The target is a bacterial glutamate racemase.

Target sequence: MENKPFHTLKVGVFDSGLGGLTVLSELTKVSSGVKFFYLGDTARVPYGIRSDETIIKYSLECTRFLLKFEIDILVIACNTASAKATEVLKKEFPFLKIFEVITPAVEVVSSVAKRSVGIIGTPATVKSNIYLTRLKALNPSLEVFQKPTPLLVPLVEEGITDGKVAFEVLKYYLWEWKEKIDTLLLGCTHYPLLENSIKKLFPHWGIVNSAKPLAQKLKPLLNFGGKNEIRLYFTDKTAFLEDMVKRVSLKGEVKGVEIGNLL

Starting nanobody binder, numbered sequentially along its chain: EVQLVESGGGLVQAGGSLRLSCAASGSISSDDDVGWYRQAPGKQRVVVASILSGGSTNYSNSVKGRFTISRDNAKNTVYLQMNSLKPEDTAVYYCWLLRGGRRFYWGQGTQVTVSS

Backbone model:
Amino acid sequence: MENKPFHTLKVGVFDSGLGGLTVLSELTKVSSGVKFFYLGDTARVPYGIRSDETIIKYSLECTRFLLKFEIDILVIACNTASAKATEVLKKEFPFLKIFEVITPAVEVVSSVAKRSVGIIGTPATVKSNIYLTRLKALNPSLEVFQKPTPLLVPLVEEGITDGKVAFEVLKYYLWEWKEKIDTLLLGCTHYPLLENSIKKLFPHWGIVNSAKPLAQKLKPLLNFGGKNEIRLYFTDKTAFLEDMVKRVSLKGEVKGVEIGNLL
Amino acid sequence: EVQLVESGGGLVQAGGSLRLSCAASGSISSDDDVGWYRQAPGKQRVVVASILSGGSTNYSNSVKGRFTISRDNAKNTVYLQMNSLKPEDTAVYYCWLLRGGRRFYWGQGTQVTVSS
């Protein structure tokens, strides 16, 4: 048998914007010897206010872009795209292994929550009831509370993840749940950057973020030894792009950043 | 529920070969991912080889050119052909299966010991 040239596993990750970098960060932390291609569709964010047809169309376009790099695995980091587009993408690209962020997060919550869970996310994610519906399907007795927390996205993008302003915004949203929940689900890709501040304010809560459950689930597929390589792609330059890239911790060598009309 | 049973491990001299087999208790479908990982004493588990449902085969750098993963879905079996074995390949080898992209199943492992 003739041996072919070595193939390095290639993982494509797309998100509607900058928040998916938190998912990429967690994936790189559990990986070794993997090539990552990240696409943030910053020109068309937010997805959560679009029709289902539009979200699916955008997700198909993002996936086709990433397929140019011959990716082996697609990760849908965007919560909205995960909810609306996953089944269409699987049908359209049956040769592609596709993972999304919602299912692993629901599985972890169902295993760690004792009685009650609070879900925070964008208004679109909360209105979709995707987390509520799936959690109640796995555990009908679980008390589930949910709340849109739209101020947390711009807070994170401005780098205000700690200190008095961050604490007051977090209290504004979360204080009413202080004695009502035992577990908080962070249903947005930006929110992991607030996790430490939430732990300071509510030290007795379990916290399940949107990125770590997927990364831990995929860890057995991603640990080949050696250094990761990372390429970042964004469809538009936004005010906080460079700062957000600096704030996330990416394990591996960032080989390039490309910004422009890529779709 | 899938149970995985590895076989074919043992003691072998450096430069030798072994073929590991992993028998699944149920069907292995084309939508399943399969693979092998290993754990050497005192080390973390690392991927050795995998076949993803899309057809891609992947190998760690330490085994490329020496190991070959294959699958026979008709026999519900995954194989790892290990040639040119080195003492550094000494580990417990575990088969794994990812059912439909959602649930992992793991074998109990088979010991491979490569003497110099």

Each effect rests on how a structure prediction model rates the interface, so structures and outcomes alike are computed, not measured.

The first mutant carries R102K in CDR3 and comes out level with the starting design in the prediction. The binder's R102 makes a backbone hydrogen bond with target K217, whereas lysine only grazes that residue, and binder S56 gains contact with target D72. Both side chains are long and positively charged, which may be why the exchange matters little. The starting design remains the template, the design on which the next mutant is built and against which it is judged.

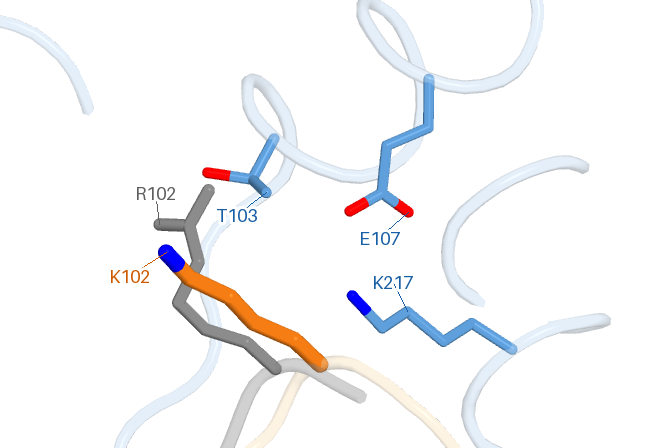
R102K is shown with target T103, E107 and K217, with the old side chain in gray, the new one in orange and target residues in blue. Throughout, dashed lines are the polar contacts of just the one model drawn; the text follows the consensus of the predictions, so the two can differ.

With D31F in CDR1, the modelled interaction gets weaker. Aspartate and phenylalanine alike make only marginal contact with target K97, so the contacts do not explain the loss. The change may simply remove a favorable charge near the lysine while giving the aromatic ring nothing to lie against. D31 stays.

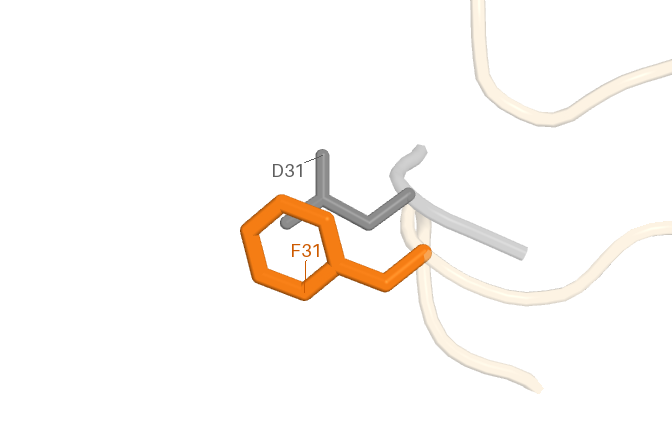
A close-up shows D31F, with no target residue near enough to be drawn.

D33Q, also in CDR1, is predicted to destabilize the complex severely. In the template, binder D33 rests against target K97 and forms a salt bridge with it, but the mutant cannot be placed on the target with confidence. Glutamine is polar but uncharged, so it probably gives up the ion pair without supplying anything in its place. The change is dropped.

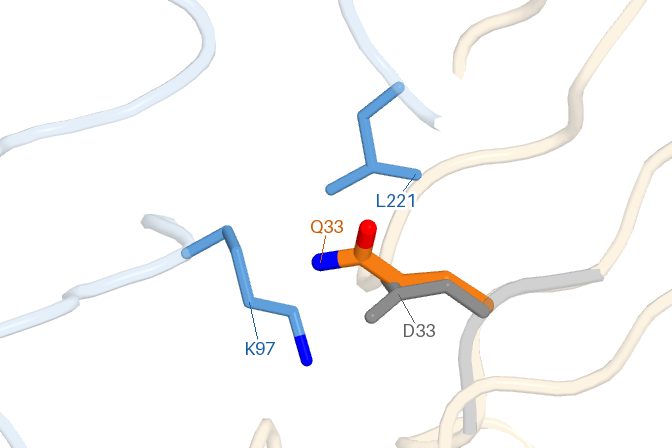
D33Q is laid onto the template's pose beside target K97 and L221.

The CDR2 mutant G54E comes out far behind in the prediction. The binder's glycine only brushes target F95, and with glutamate the model finds no reliable binding arrangement. A long, charged side chain may be hard to accommodate beside this aromatic residue, although that cannot be confirmed without a dependable structure. The template is unchanged.

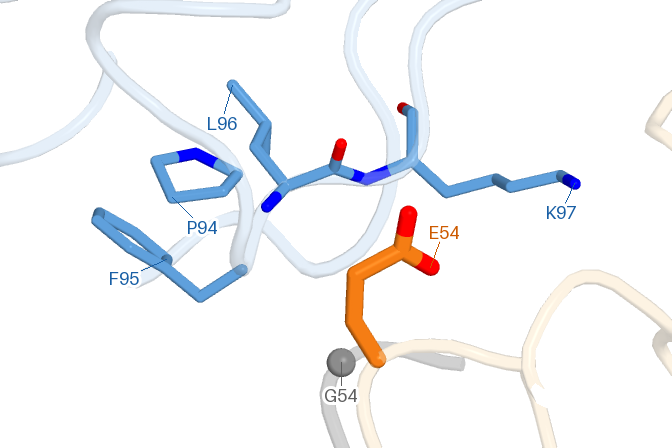
G54E is shown with target P94, F95, L96 and K97.

G54T, at the same position, is predicted to stabilize the complex. Where glycine hardly reaches the target, threonine lies against target F95, L96 and K97. Its short side chain offers a methyl group for nonpolar contact and a hydroxyl that tolerates water, and it appears to fill space that glycine leaves empty. This mutant becomes the template.

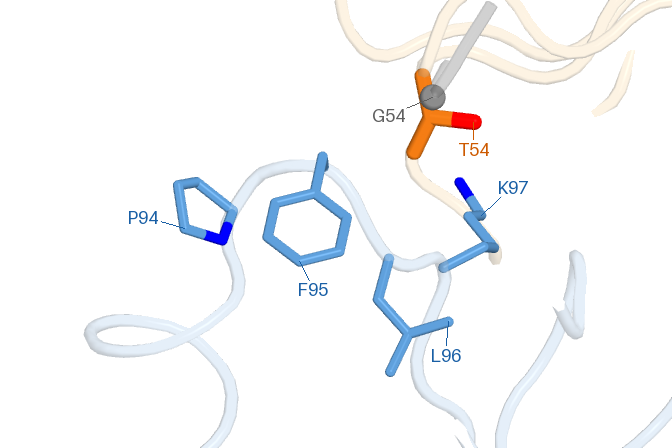
G54T is shown with target P94, F95, L96 and K97.

When T54I is introduced, the modelled interaction gets much weaker. Isoleucine keeps the threonine's contacts with target F95, L96 and K97 and also reaches target D72, so touching more residues is no guarantee of improvement. It may be unfavorable to trade a hydroxyl for a larger hydrocarbon group next to a carboxylate, but the contacts alone do not account for so large a loss. T54 is retained.

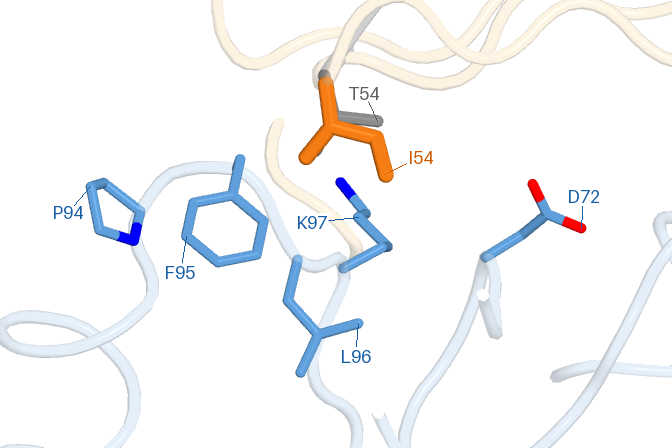
T54I is shown with target D72, P94, F95, L96 and K97.

A double mutant combining S53K in CDR2 with F104Y in CDR3 falls far behind in the prediction. In the template, binder S53 hydrogen bonds to target K97, and binder F104 sits on target P220 and L221. The mutant's position on the target is uncertain. Lysine at 53 could repel K97, and tyrosine at 104 could push a hydroxyl into a nonpolar contact, but the two effects cannot be separated. Neither change is kept.

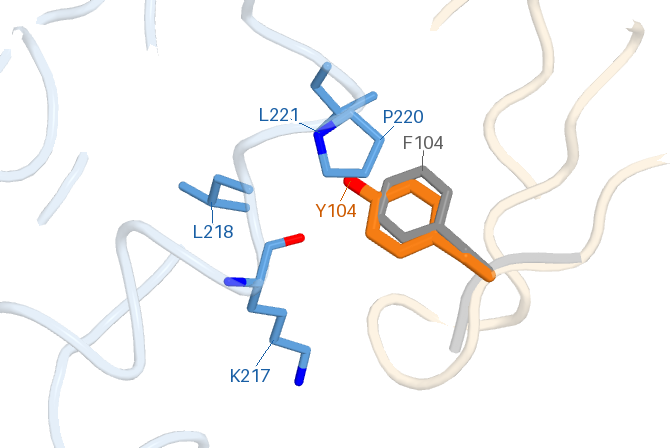
F104Y is laid onto the template's pose beside target K217, L218, P220 and L221.

Together, D33N in CDR1 and T54D in CDR2 are predicted to destabilize the complex greatly, and again no trustworthy arrangement emerges. Asparagine cannot make the salt bridge that binder D33 forms with target K97. Aspartate at 54 puts a negative charge where threonine meets target F95, L96 and K97, not far from the acidic target D72. Each change resembles an earlier unfavorable one, D33Q or G54E, so either or both could be responsible. The template stands.

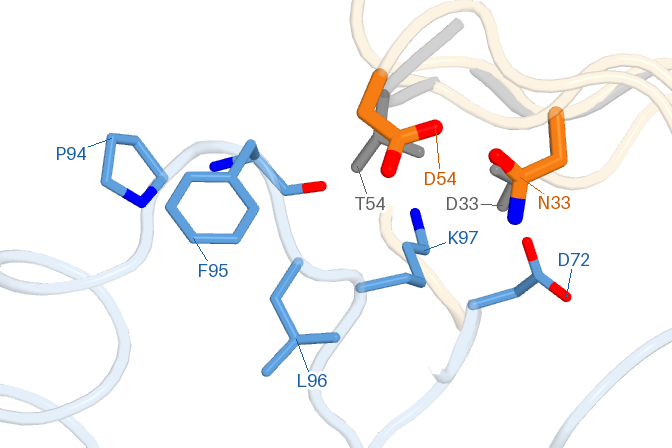
T54D and D33N are laid onto the template's pose, with target D72, P94, F95, L96 and K97 drawn.

R102W in CDR3 comes out ahead in the prediction. In the current template, binder R102 forms a salt bridge with target E107 but also lies close to the like charge of target K217. Tryptophan spreads across target F99, E100, T103, P104, L214 and K217, and makes a backbone hydrogen bond with K217. Burying a broad ring system and relieving the repulsion apparently outweigh the loss of the salt bridge and of the contact between binder L52 and target D72. The template now carries G54T and R102W.

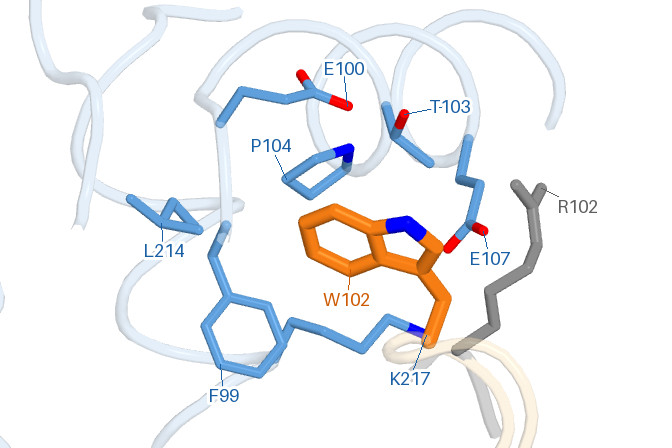
R102W is shown with target F99, E100, T103, P104, E107, L214 and K217.

The modelled interaction gets weaker with T54F in CDR2. Threonine touches target F95, L96 and K97, whereas phenylalanine keeps only F95, and binder D33 no longer rests against K97. The ring seems to fit this spot less closely and may disturb its neighbors. Size alone does not order the results here, since the smaller isoleucine causes a larger loss against its own template. The change is discarded.

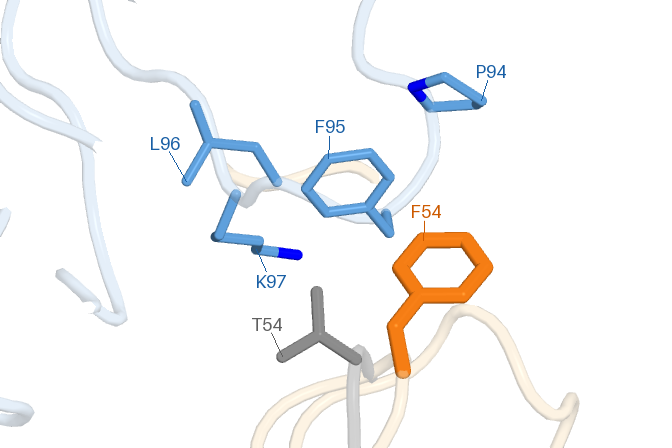
T54F is shown with target P94, F95, L96 and K97.

T54E leaves the design far behind in the prediction. The threonine's contacts with target F95, L96 and K97 give way to a complex that the model cannot settle. Glutamate has now behaved this way in two backgrounds, which suggests that a negative charge suits this site poorly despite the nearby K97, perhaps because target D72 is also close. Threonine stays at 54.

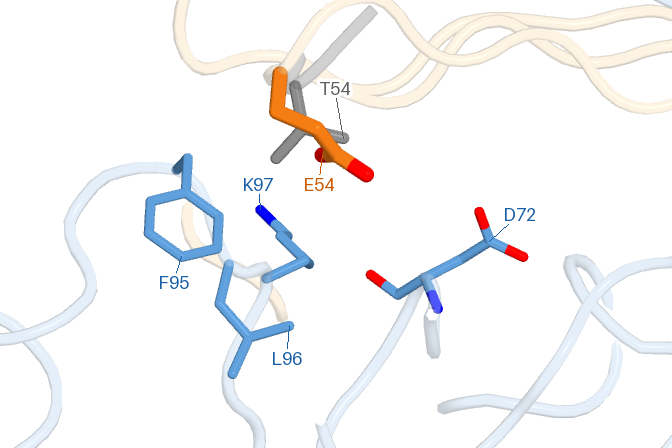
T54E is shown with target D72, F95, L96 and K97.

G101V in CDR3 is predicted to destabilize the complex. The binder's glycine skims target K97 and F99, and valine makes fuller contact with F99, so the contacts offer no explanation for the decline. One possibility is that a branched side chain restricts the backbone shape that the loop needs next to binder W102. The template does not change.

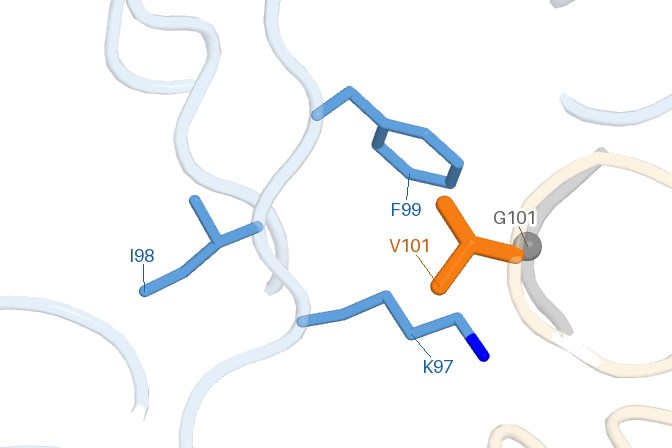
G101V is shown with target K97, I98 and F99.

With D33W in CDR1 and G101S in CDR3 together, the modelled interaction gets stronger. Tryptophan gives up the aspartate's salt bridge but stays against target K97 and extends to target L9 and L221. Serine, unlike the loosely touching glycine, rests on target F99 and hydrogen bonds to the backbone of target I98. The salt bridge is therefore dispensable in this combination, plausibly because nonpolar contact and a new hydrogen bond compensate in a way that D33Q alone does not.

The binder also shifts on the target. Binder R45 gains contact with target P220, binder L52 moves from target I73 to D72, and binder S53 hydrogen bonds to the backbone of target F95. Binder Y37 loses target P220, and binder T54 loses target L96. The gain cannot be assigned to either change individually, and both enter the template.

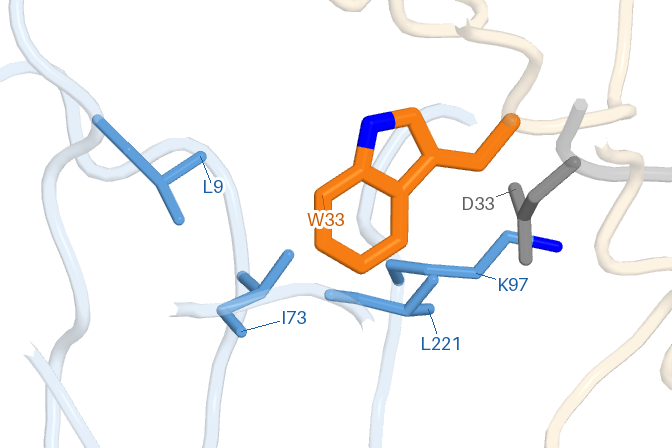
D33W is shown with target L9, I73, K97 and L221.

The pairing of L52Y in CDR2 with W96Y in CDR3 comes out behind in the prediction. Tyrosine at 52 meets target H7 and L9 instead of the leucine's partner D72, while tyrosine at 96 still touches target L221, as tryptophan does. Elsewhere, binder Y37, Q44 and N58 gain contacts with target P220, K219 and H7, respectively. However, binder R45 loses both target P220 and its backbone hydrogen bond to target N223, and binder T57 loses target N3. The rearrangement seems to cost more than it returns, though which change drives it is unknown. Both are left out.

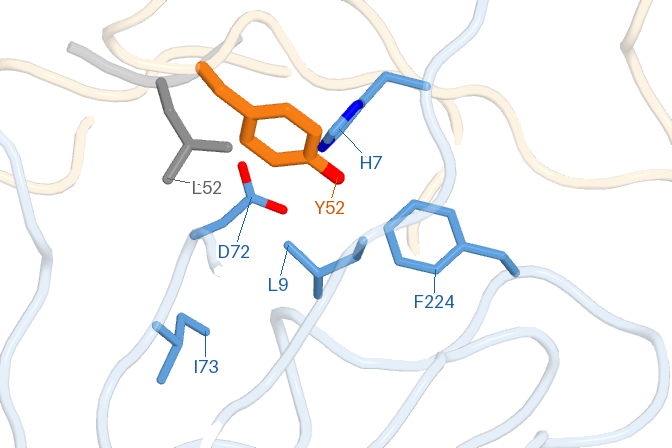
L52Y is shown with target H7, L9, D72, I73 and F224.

The reversion W102R in CDR3 is predicted to destabilize the complex markedly. Tryptophan's broad contact with target F99, E100, T103, P104, L214 and K217 is reduced to a backbone hydrogen bond between the arginine and K217. Binder W33 picks up target F99, but binder R45 loses target P220, and binder T57 loses target N3 and its hydrogen bond to the backbone of target K4. As a single change, this confirms that the prediction still depends on W102 after the shift in pose. Tryptophan is retained.

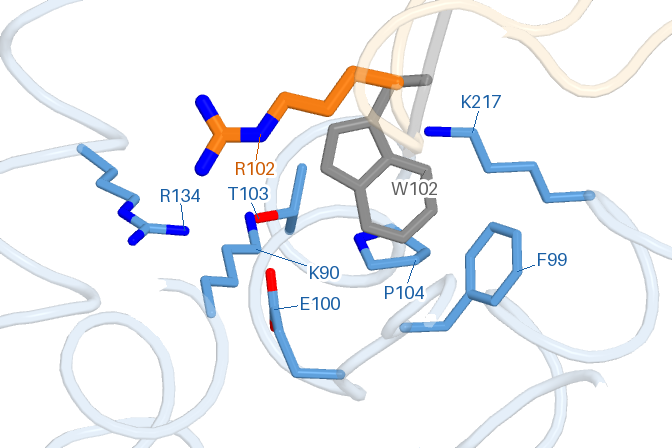
W102R is shown with target K90, F99, E100, T103, P104, R134 and K217.

N58D in CDR2 makes the modelled interaction weaker. Binder N58 hydrogen bonds to the backbone of target H7 and lies against target L9 and F224. Aspartate still bonds to H7 and touches F224, but loses L9. The binder's R45, S53 and T57 also lose contacts with target P220, F95 and N3, respectively. The two side chains are nearly the same shape, so the likely cause is a charge placed beside nonpolar residues, along with the loss of the amide's hydrogen bond donor. N58 stays.

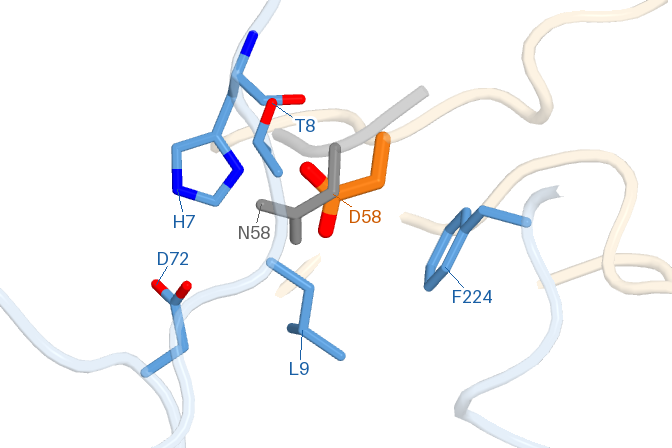
N58D is shown with target H7, T8, L9, D72 and F224.

A mutant with G55Y in CDR2 and W102Q in CDR3 comes out far behind in the prediction. Glycine at 55 lightly touches target M1 through K4, and tyrosine finds no consistent partner. Glutamine at 102 keeps only target T103 from the tryptophan's wide footprint. Binder S53 also loses its hydrogen bond to target F95, and binder T57 loses target N3. Removing tryptophan could account for the result, given W102R, but G55Y may contribute. Neither change is adopted.

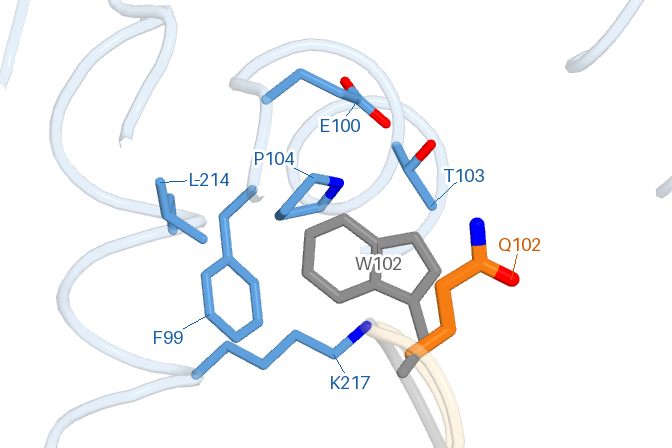
W102Q is shown with target F99, E100, T103, P104, L214 and K217.

The best design overall carries D33W, G54T, G101S and R102W. It comes out far ahead of the starting design in the prediction, and its interface is modelled with confidence.

Final binder sequence: EVQLVESGGGLVQAGGSLRLSCAASGSISSDDWVGWYRQAPGKQRVVVASILSTGSTNYSNSVKGRFTISRDNAKNTVYLQMNSLKPEDTAVYYCWLLRGSWRFYWGQGTQVTVSS

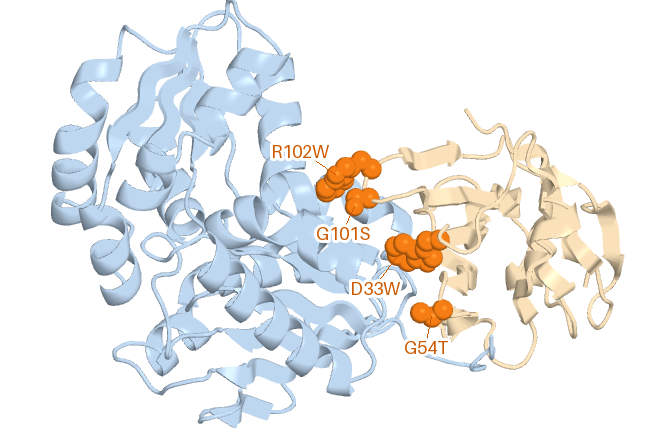
The final complex is shown with the target in pale blue, the binder in pale orange and the side chains that differ from the start as orange spheres.

Against this target, the predictions favor broad aromatic contact supported by small, neutral polar residues. The clearest preference is for tryptophan at binder position 102, covering the patch around target F99, P104, L214 and K217. Position 54 does best with threonine against target F95, and position 58 prefers asparagine to aspartate beside target H7, L9 and F224. Tryptophan at 33, reaching target L9, K97 and L221, and serine at 101, bonding to the backbone of target I98, are favored as a pair. The rest of the modelled interface includes binder V47, W96, F104 and W106 around target L221, and backbone hydrogen bonds from binder R45 and V47 to target N223 and from binder T57 to target H7, although none of these positions is changed on its own.

The predictions disfavor glutamate, isoleucine and phenylalanine at binder position 54, phenylalanine at 31, aspartate at 58, valine at 101 and a return to arginine at 102. They also disfavor giving up the salt bridge between position 33 and target K97 unless other contacts replace it.